Biochemist: The target is a DinB-like domain-containing protein from the Bacteroidota/Chlorobiota group.

Target sequence: MKLAEACKDVLEQLAVVVREIDQEDFVKPVDLLNNSTIGQHVRHTLEFFICLKENFSTGVVNYDGRNHDQIIESDKFAALGVIYDINTFLDTHQQDTPLHLVVNYDLSHDGIENISTNYFRELSYNIEHAIHHMAIIKIGLKIAAPYVSIPSHFGVAVSTIKFQRAQIQSPDNT

Starting minibinder: MLSIDELKELMWREFYELADEYKKEGLSREEIEEKIFEYFKEKFPDVPDDKIYEVIEFFMEIQFR

Here is the predicted structure of the unmutated complex.
Amino acid sequence: MKLAEACKDVLEQLAVVVREIDQEDFVKPVDLLNNSTIGQHVRHTLEFFICLKENFSTGVVNYDGRNHDQIIESDKFAALGVIYDINTFLDTHQQDTPLHLVVNYDLSHDGIENISTNYFRELSYNIEHAIHHMAIIKIGLKIAAPYVSIPSHFGVAVSTIKFQRAQIQSPDNT
Amino acid sequence: MLSIDELKELMWREFYELADEYKKEGLSREEIEEKIFEYFKEKFPDVPDDKIYEVIEFFMEIQFR
């Protein structure tokens, strides 16, 4: 399935930088990121995938109700282990499945809605969410961990990459 | 002497690979922990057993949560 491959490619880009960053720099506050850490953005990225994985069998996904596991942001090896576990889930769950998404549109508890969705739609959302945070992580890496080698398409949407490739190899207009 | 973080650096990839393989084979949590401990004890004979167990327990709690 190409969508699972796209998820795994994004997660591998993240894993490359997490493997290379020193543990001290993983948890270091970065002024330009409002004193957030690279670990915190890695945790937030992974938590959406974890929430989807953990709620898959119930058929109901609620990202607002996701667990916040502090060990993921505080230990780079915990983050790497979570990436490995998400990849295992993606390998074993390659068929689309109906789901329900729980959302809250206001600050009151009465603003809760239940929306029909599906597994592939939520995977696509998780990719876009991850790319957004990876753009922030890239900024943090250049400031706090410049020794880390950042993949050339890190935090770049697949649609942007395909557009750039089509510009170079455009077929004749016929 | 290896620190806990240095030992985690050396062990994390093989731990998760082995744990995934043993889960697919249907081994219990306890069986997986024992097999992975024996593997790393052989690989790091000069590392105290309690340090190897500490790192394995850390990864086991993540994998089997």
């Amino acid at each position: 399935m190409k969508l699972a491959e796209a998820c795994k490619d994004v997660l591998e880009q993240l894993a490359v930088v997490v493997r290379e960053i020193d543990q001290e720099d993983f948890v270091k506050p970065v002024d330009l990121l409002n004193n957030s850490t690279i670990g915190q953005h890695v945790r937030h990225t992974l938590e959406f995938f974890i929430c989807l994985k953990e709620n898959f069998s119930t058929g109901v996904v609620n990202y607002d109700g996701r667990n916040h596991d502090q060990i993921i942001e505080s230990d780079k090896f915990a983050a790497l282990g979570v990436i490995y576990d998400i990849n295992t889930f993606l390998d074993t769950h390659q068929q689309d499945t109906p789901l329900h998404l729980v959302v809250n549109y206001d600050l009151s508890h009465d603003g809760i809605e239940n929306i029909s969705t599906n597994y592939f739609r939520e995977l696509s959302y998780n990719i876009e969410h991850a790319i957004h945070h990876m753009a922030i992580i890239k900024i943090g890496l250049k400031i706090a961990a410049p020794y880390v080698s950042i993949p050339s398409h890190f935090g770049v949407a697949v649609s942007t990459i395909k557009f750039q490739r089509a510009q170079i190899q455009s077929p004749d207009n016929t | 002497m290896l620190s806990i973080d240095e030992l985690k650096e050396l062990m994390w990839r093989e731990f998760y690979e082995l744990a995934d393989e043993y889960k697919k084979e249907g081994l219990s949590r306890e069986e997986i922990e024992e097999k992975i401990f024996e593997y790393f004890k052989e690989k790091f004979p000069d590392v105290p057993d309690d340090k190897i167990y500490e790192v394995i327990e850390f990864f086991m709690e993540i994998q089997f949560r």

All structures and binding outcomes here are computational predictions, not measurements.

Can I order D5L in the binder without worrying about losing binding?

Structural biologist: Yes, predicted binding improves. D5, in the binder's first helix, sits near the target's D75, another negative charge. Leucine removes that likely repulsion and packs against the target's Q23 and F77. This variant becomes the current lead.

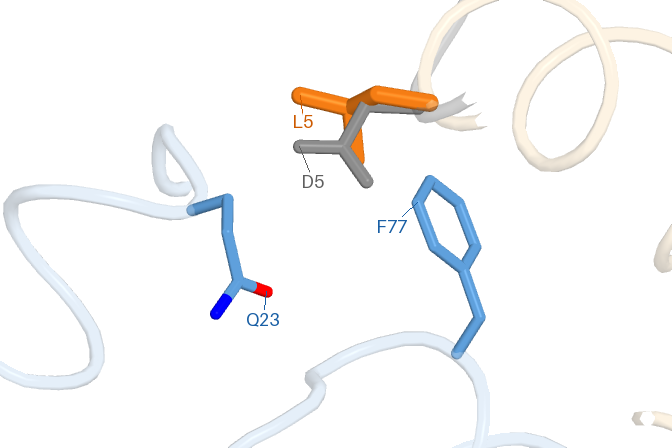
D5L beside target Q23 and F77, with the old side chain gray, the new one orange and target residues blue. Each close-up shows one of several predicted models, with close polar atoms joined by dashes; the text follows the consensus of the predictions, so the two can differ.

Biochemist: Would E17A leave it binding any differently from the current lead?

Structural biologist: No, essentially no differently in the model. E17, further along the first helix, rests against the target's Y84, which alanine only grazes. That contact seems dispensable in this background, but the lead keeps E17.

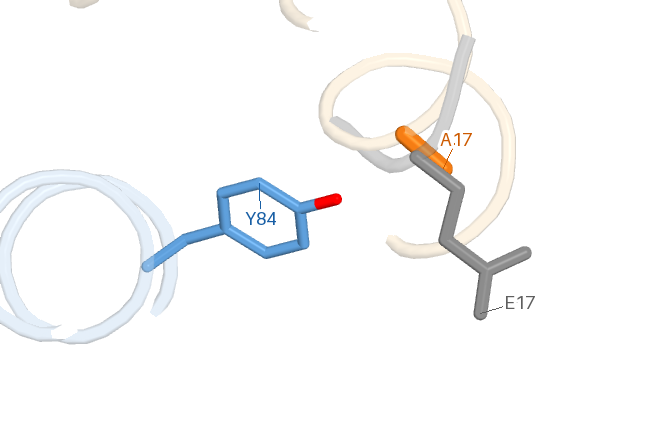
E17A with target Y84.

Biochemist: How does K8R look for binding?

Structural biologist: Very poor: predicted binding deteriorates sharply. K8, in the first helix, forms a salt bridge with the target's D75 and lies against its F77. Arginine keeps the charge, but the complex can't be placed reliably, so I can't say which contact suffers. Lysine stays.

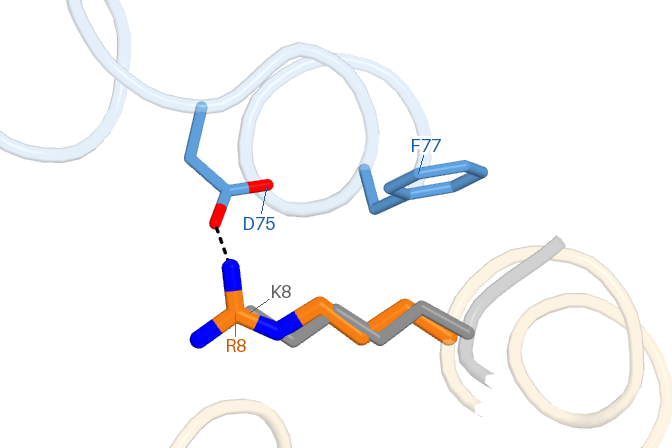
K8R with target D75 and F77.

Biochemist: Should D20T be considered a gain-of-binding variant?

Structural biologist: Yes, it is predicted to gain binding. D20 in the first helix packs against the target's Y84, whereas threonine just brushes Y84 and T88. Meanwhile the binder's Q63 gains a hydrogen bond to the backbone of target G81. The benefit may come from shedding a charge or from subtly reseating the binder. D20T joins the lead.

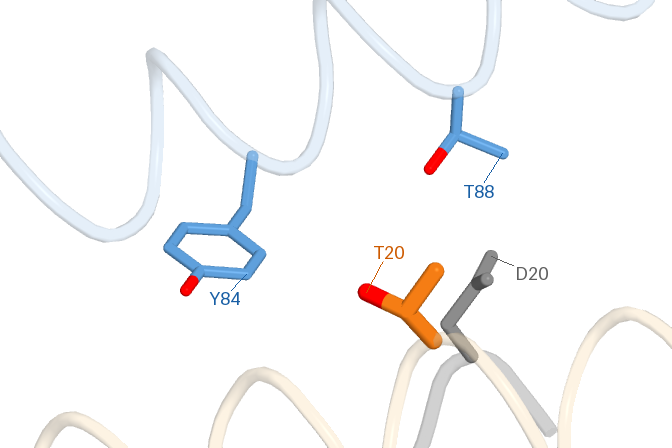
D20T with target Y84 and T88.

Biochemist: Can I order R65L without putting binding at risk?

Structural biologist: No, binding likely drops a long way. R65, at the binder's tail, makes a salt bridge with D69 in a target loop. Leucine can't pair with that charge and hardly reaches it. Binder Y16 and Q63 also lose hydrogen bonds to the target backbone, and I62 leaves target G81, though Q63 finds target D85. The bridge probably anchors this end, and R65 stays.

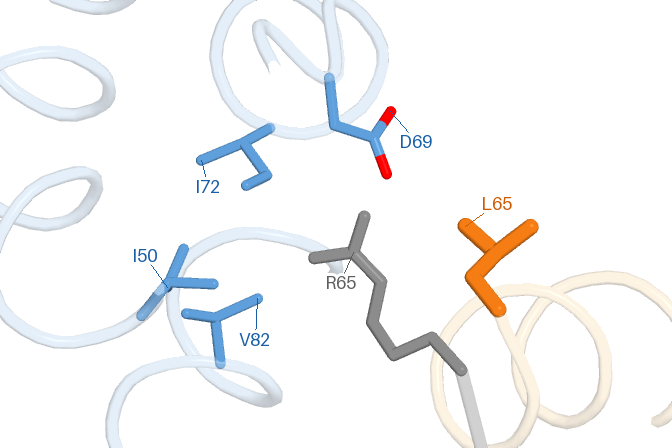
R65L with target I50, D69, I72 and V82.

Biochemist: With T20 in place, would E17A bind any differently from the current lead?

Structural biologist: Yes, more weakly, by prediction. Alanine again gives up most of the contact with target Y84. This time binder I62 and Q63 also lose hold of target G81, with Q63 switching to target D85. Perhaps E17 matters more once position 20 has drawn back from Y84. The substitution is dropped.

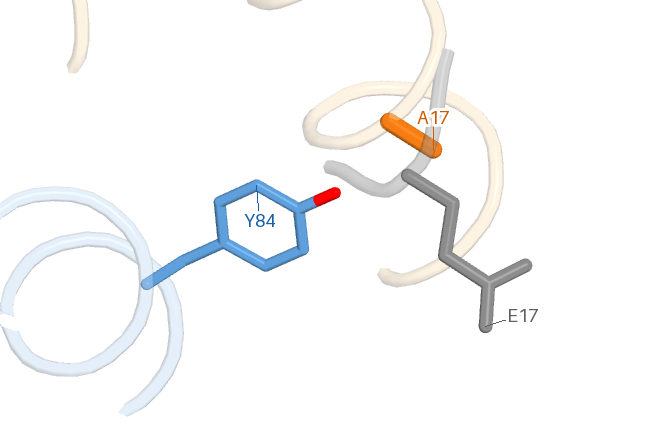
E17A with target Y84.

Biochemist: How does K8F look?

Structural biologist: Very poor, with a large predicted loss. Phenylalanine could in principle pack against the target's F77, but it can't replace lysine's salt bridge to D75. No dependable binding arrangement emerges, so that explanation is only an inference. The lead keeps K8.

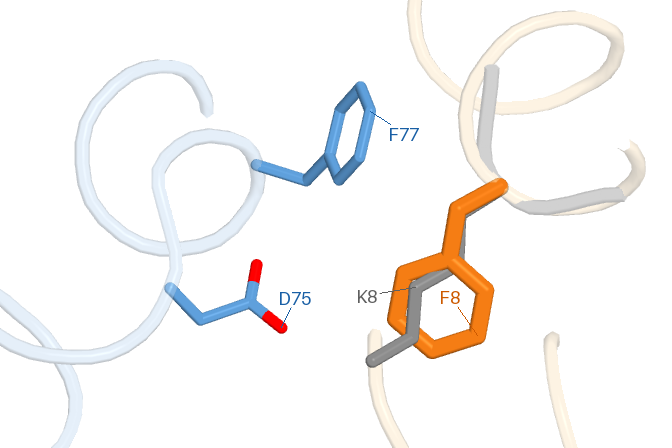
K8F laid onto the earlier design's pose, with target D75 and F77.

Biochemist: Does E61Y count as a gain-of-binding variant?

Structural biologist: Yes, it gains binding in the model. E61, in the binder's third helix, has no consistent contact with the target. Tyrosine lays its ring against the target's I71 and hydrogen-bonds to its D69. An aromatic ring with a polar tip plausibly suits a spot where hydrophobic and acidic residues meet. Y61 is carried forward.

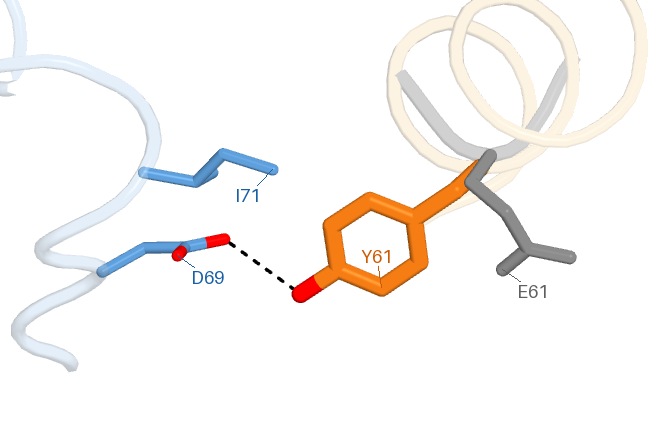
E61Y with target D69 and I71.

Biochemist: Can I order W12T and expect to keep binding?

Structural biologist: No, expect a steep drop. W12, in the middle of the first helix, spans the target's R19, F77 and L80. Threonine still touches F77 and L80 but loses R19, and binder Y61 loses its bond to target D69. Binder R13 is no longer close to R19's like charge, yet that doesn't compensate. The patch seems to need a large side chain, so W12 stays.

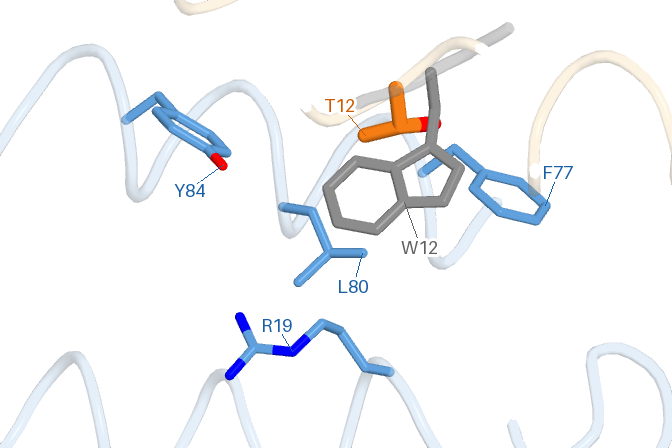
W12T with target R19, F77, L80 and Y84.

Biochemist: Would Y16F together with I62L bind any differently from the current lead?

Structural biologist: No, the prediction is about the same. Y16, in the first helix, hydrogen-bonds to the backbone of target F77 and packs against L80, G81 and Y84. Phenylalanine loses the bond and L80 but adds target D85. In the third helix, I62 touches target I71, A78 and G81, while leucine keeps only A78. Binder F59 gains packing on target F77, and W12 loses target R19. These changes may offset each other, and neither substitution is kept.

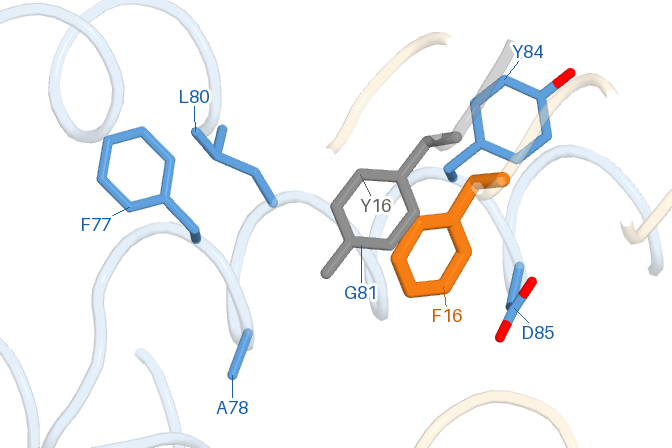
Y16F with target F77, A78, L80, G81, Y84 and D85.

Biochemist: How does F59Y look for binding?

Structural biologist: Very poor: computed binding falls heavily. F59, in the third helix, only skims the target's F77, and tyrosine actually packs against it more, so the contacts don't explain the loss. The added hydroxyl may be awkward to bury there. Phenylalanine stays.

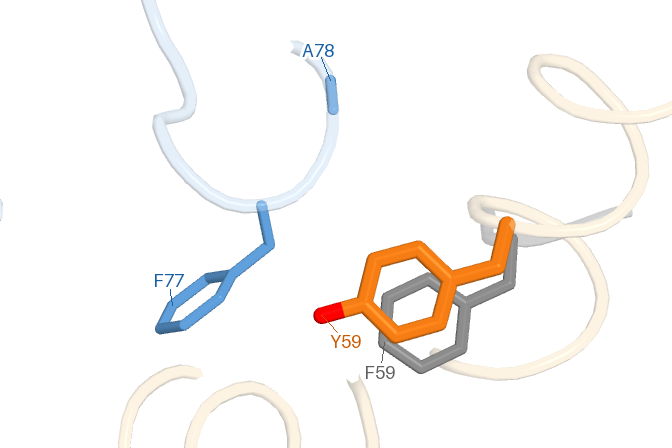
F59Y with target F77 and A78.

Biochemist: Should Y16M be considered a gain-of-binding variant?

Structural biologist: No, it is predicted to be neutral. Methionine keeps the packing against target G81 and Y84 but loses L80 and the hydrogen bond to F77's backbone. Binder F59 and Y61 pick up packing against target F77 and D69, respectively. Hydrophobic bulk seems to matter more here than the hydroxyl. The lead retains Y16.

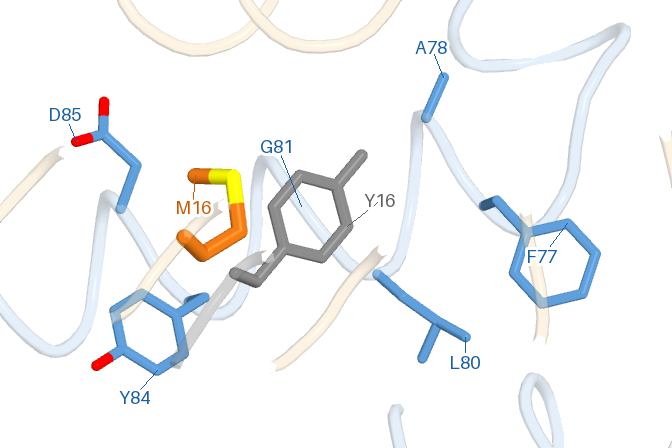
Y16M with target F77, A78, L80, G81, Y84 and D85.

Biochemist: Is Q63K safe to order?

Structural biologist: Yes, modelled binding holds steady. This third-helix position trades its hydrogen bond to the backbone of target G81 for a salt bridge with target D85. Binder Y16 gains packing on D85, and F59 on target F77. However, the hydrogen bonds from binder Y16 and Y61 disappear, as does I62's contact with G81. It looks like an even exchange, and the lead is unchanged.

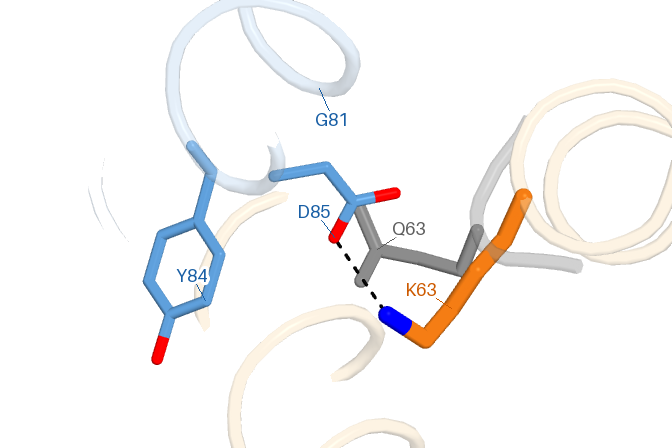
Q63K with target G81, Y84 and D85.

Biochemist: Would E57K together with Q63K bind any differently from the current lead?

Structural biologist: Yes, more strongly, according to the model. K63 again bridges to target D85, with the same gains and losses around it. Position 57, also in the third helix, makes no lasting target contact as either residue. Since Q63K alone is neutral, E57K appears to make the difference, at least alongside K63. Contacts don't show why, though a less negative binder may suit this aspartate-rich surface. Both substitutions enter the lead.

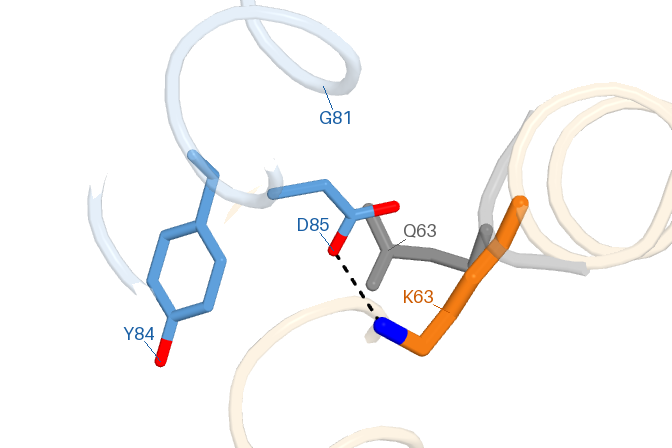
Q63K with target G81, Y84 and D85.

Biochemist: How does the pair L5Q and E17Q look?

Structural biologist: Poor; predicted binding deteriorates. Where L5 packs against target Q23 and F77, glutamine only grazes them and D75. Q17 still rests on target Y84, as E17 does. Binder R65 gains a salt bridge to target E54, while Y16 loses target D85. The lost leucine packing is a plausible cause, but this step can't separate the substitutions. Neither is kept.

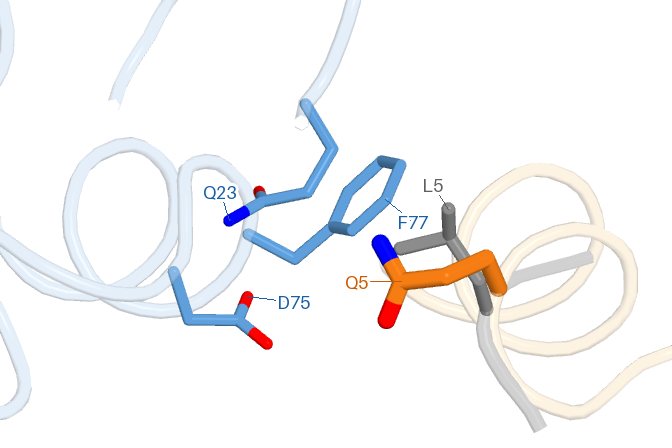
L5Q with target Q23, D75 and F77.

Biochemist: Is E17G a gain-of-binding variant?

Structural biologist: No, it loses binding in the prediction. Glycine leaves almost nothing against target Y84, and binder Y16 loses target D85, although binder E9 gains a salt bridge with target K76. As with alanine after D20T, reduced packing may be responsible, and glycine also tends to loosen helices. E17 stays.

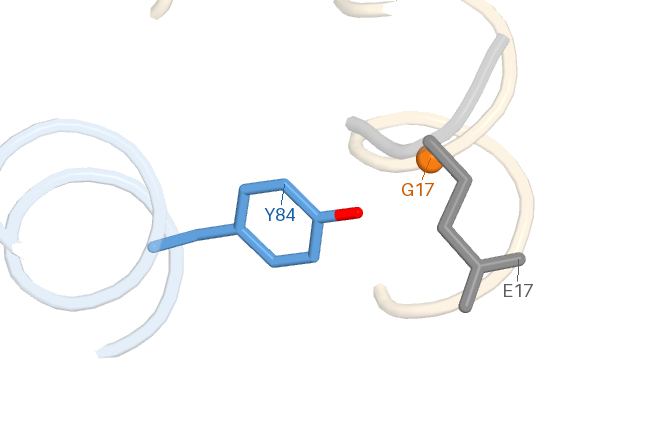
E17G with target Y84.

Biochemist: Can I order I56V without worrying about binding?

Structural biologist: Yes, binding is expected to hold steady. Neither isoleucine nor valine at this third-helix position contacts the target consistently, so trimming a methyl group probably matters little. The lead keeps I56.

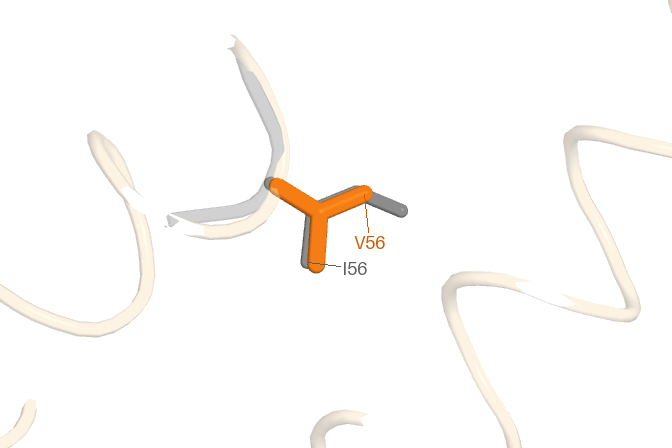
I56V, with no target residue close enough to be drawn.

Biochemist: Would K8R in this background bind any differently from the current lead?

Structural biologist: Yes, far more weakly, by prediction. This time arginine is seen keeping both the salt bridge to target D75 and the packing against F77, so its own contacts don't explain the loss. Elsewhere, binder Y16 loses target D85, and F58 loses target A78. The bulkier, flat tip may nudge the binder out of position. Lysine stays.

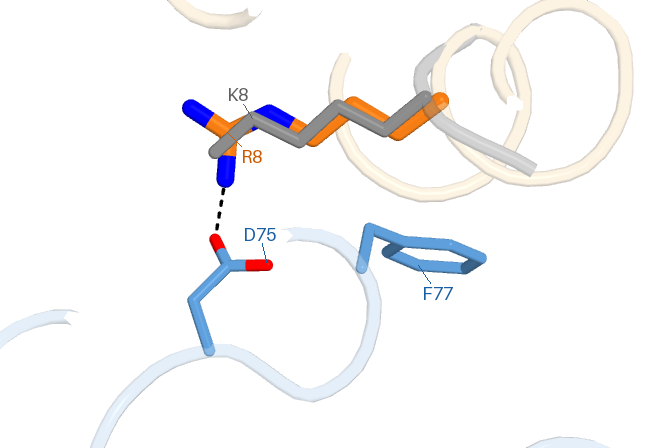
K8R with target D75 and F77.

Biochemist: Which design comes out best overall?

Structural biologist: The one carrying D5L, D20T, E57K, E61Y and Q63K. Its interface is confidently modelled, and its predicted binding is far better than the starting design's.

Final sequence: MLSILELKELMWREFYELATEYKKEGLSREEIEEKIFEYFKEKFPDVPDDKIYEVIKFFMYIKFR

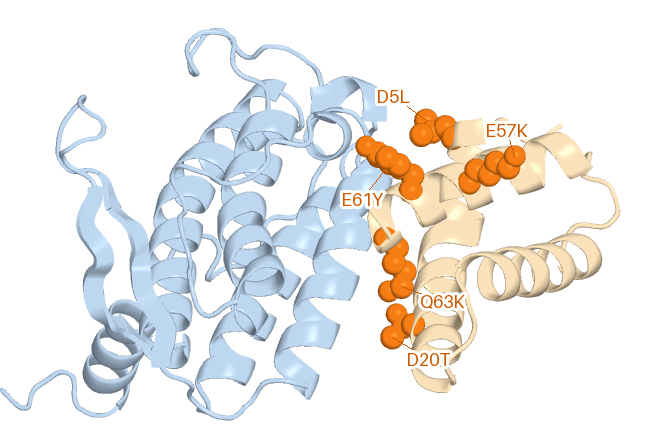
The whole final complex, with the target pale blue, the binder pale orange and side chains that differ from the start as orange spheres.

Biochemist: So what does this target want from a binder?

Structural biologist: The predictions favor hydrophobic packing around the target's I71, F77, A78, L80, G81 and Y84. From the binder's first helix, that means leucine at 5, a large ring at 12, and tyrosine or another sizeable hydrophobic residue at 16. With threonine at 20, position 17 seems to need enough length to reach Y84. The third helix contributes F59, Y61, I62 and F58, though F58 is never varied.

They also favor positive charges facing the target's aspartates: lysine specifically at 8 for D75, and arginine at 65 for D69. Lysine at 63 pairs with D85, but a predicted gain appears only with K57 alongside it.

They argue against acidic residues at binder positions 5, 20 and 61, against shrinking W12, and against cutting E17 back to alanine or glycine once T20 is present. Replacing R65 with leucine or K8 with phenylalanine is costly, and even the conservative-looking K8R and F59Y bring large predicted losses.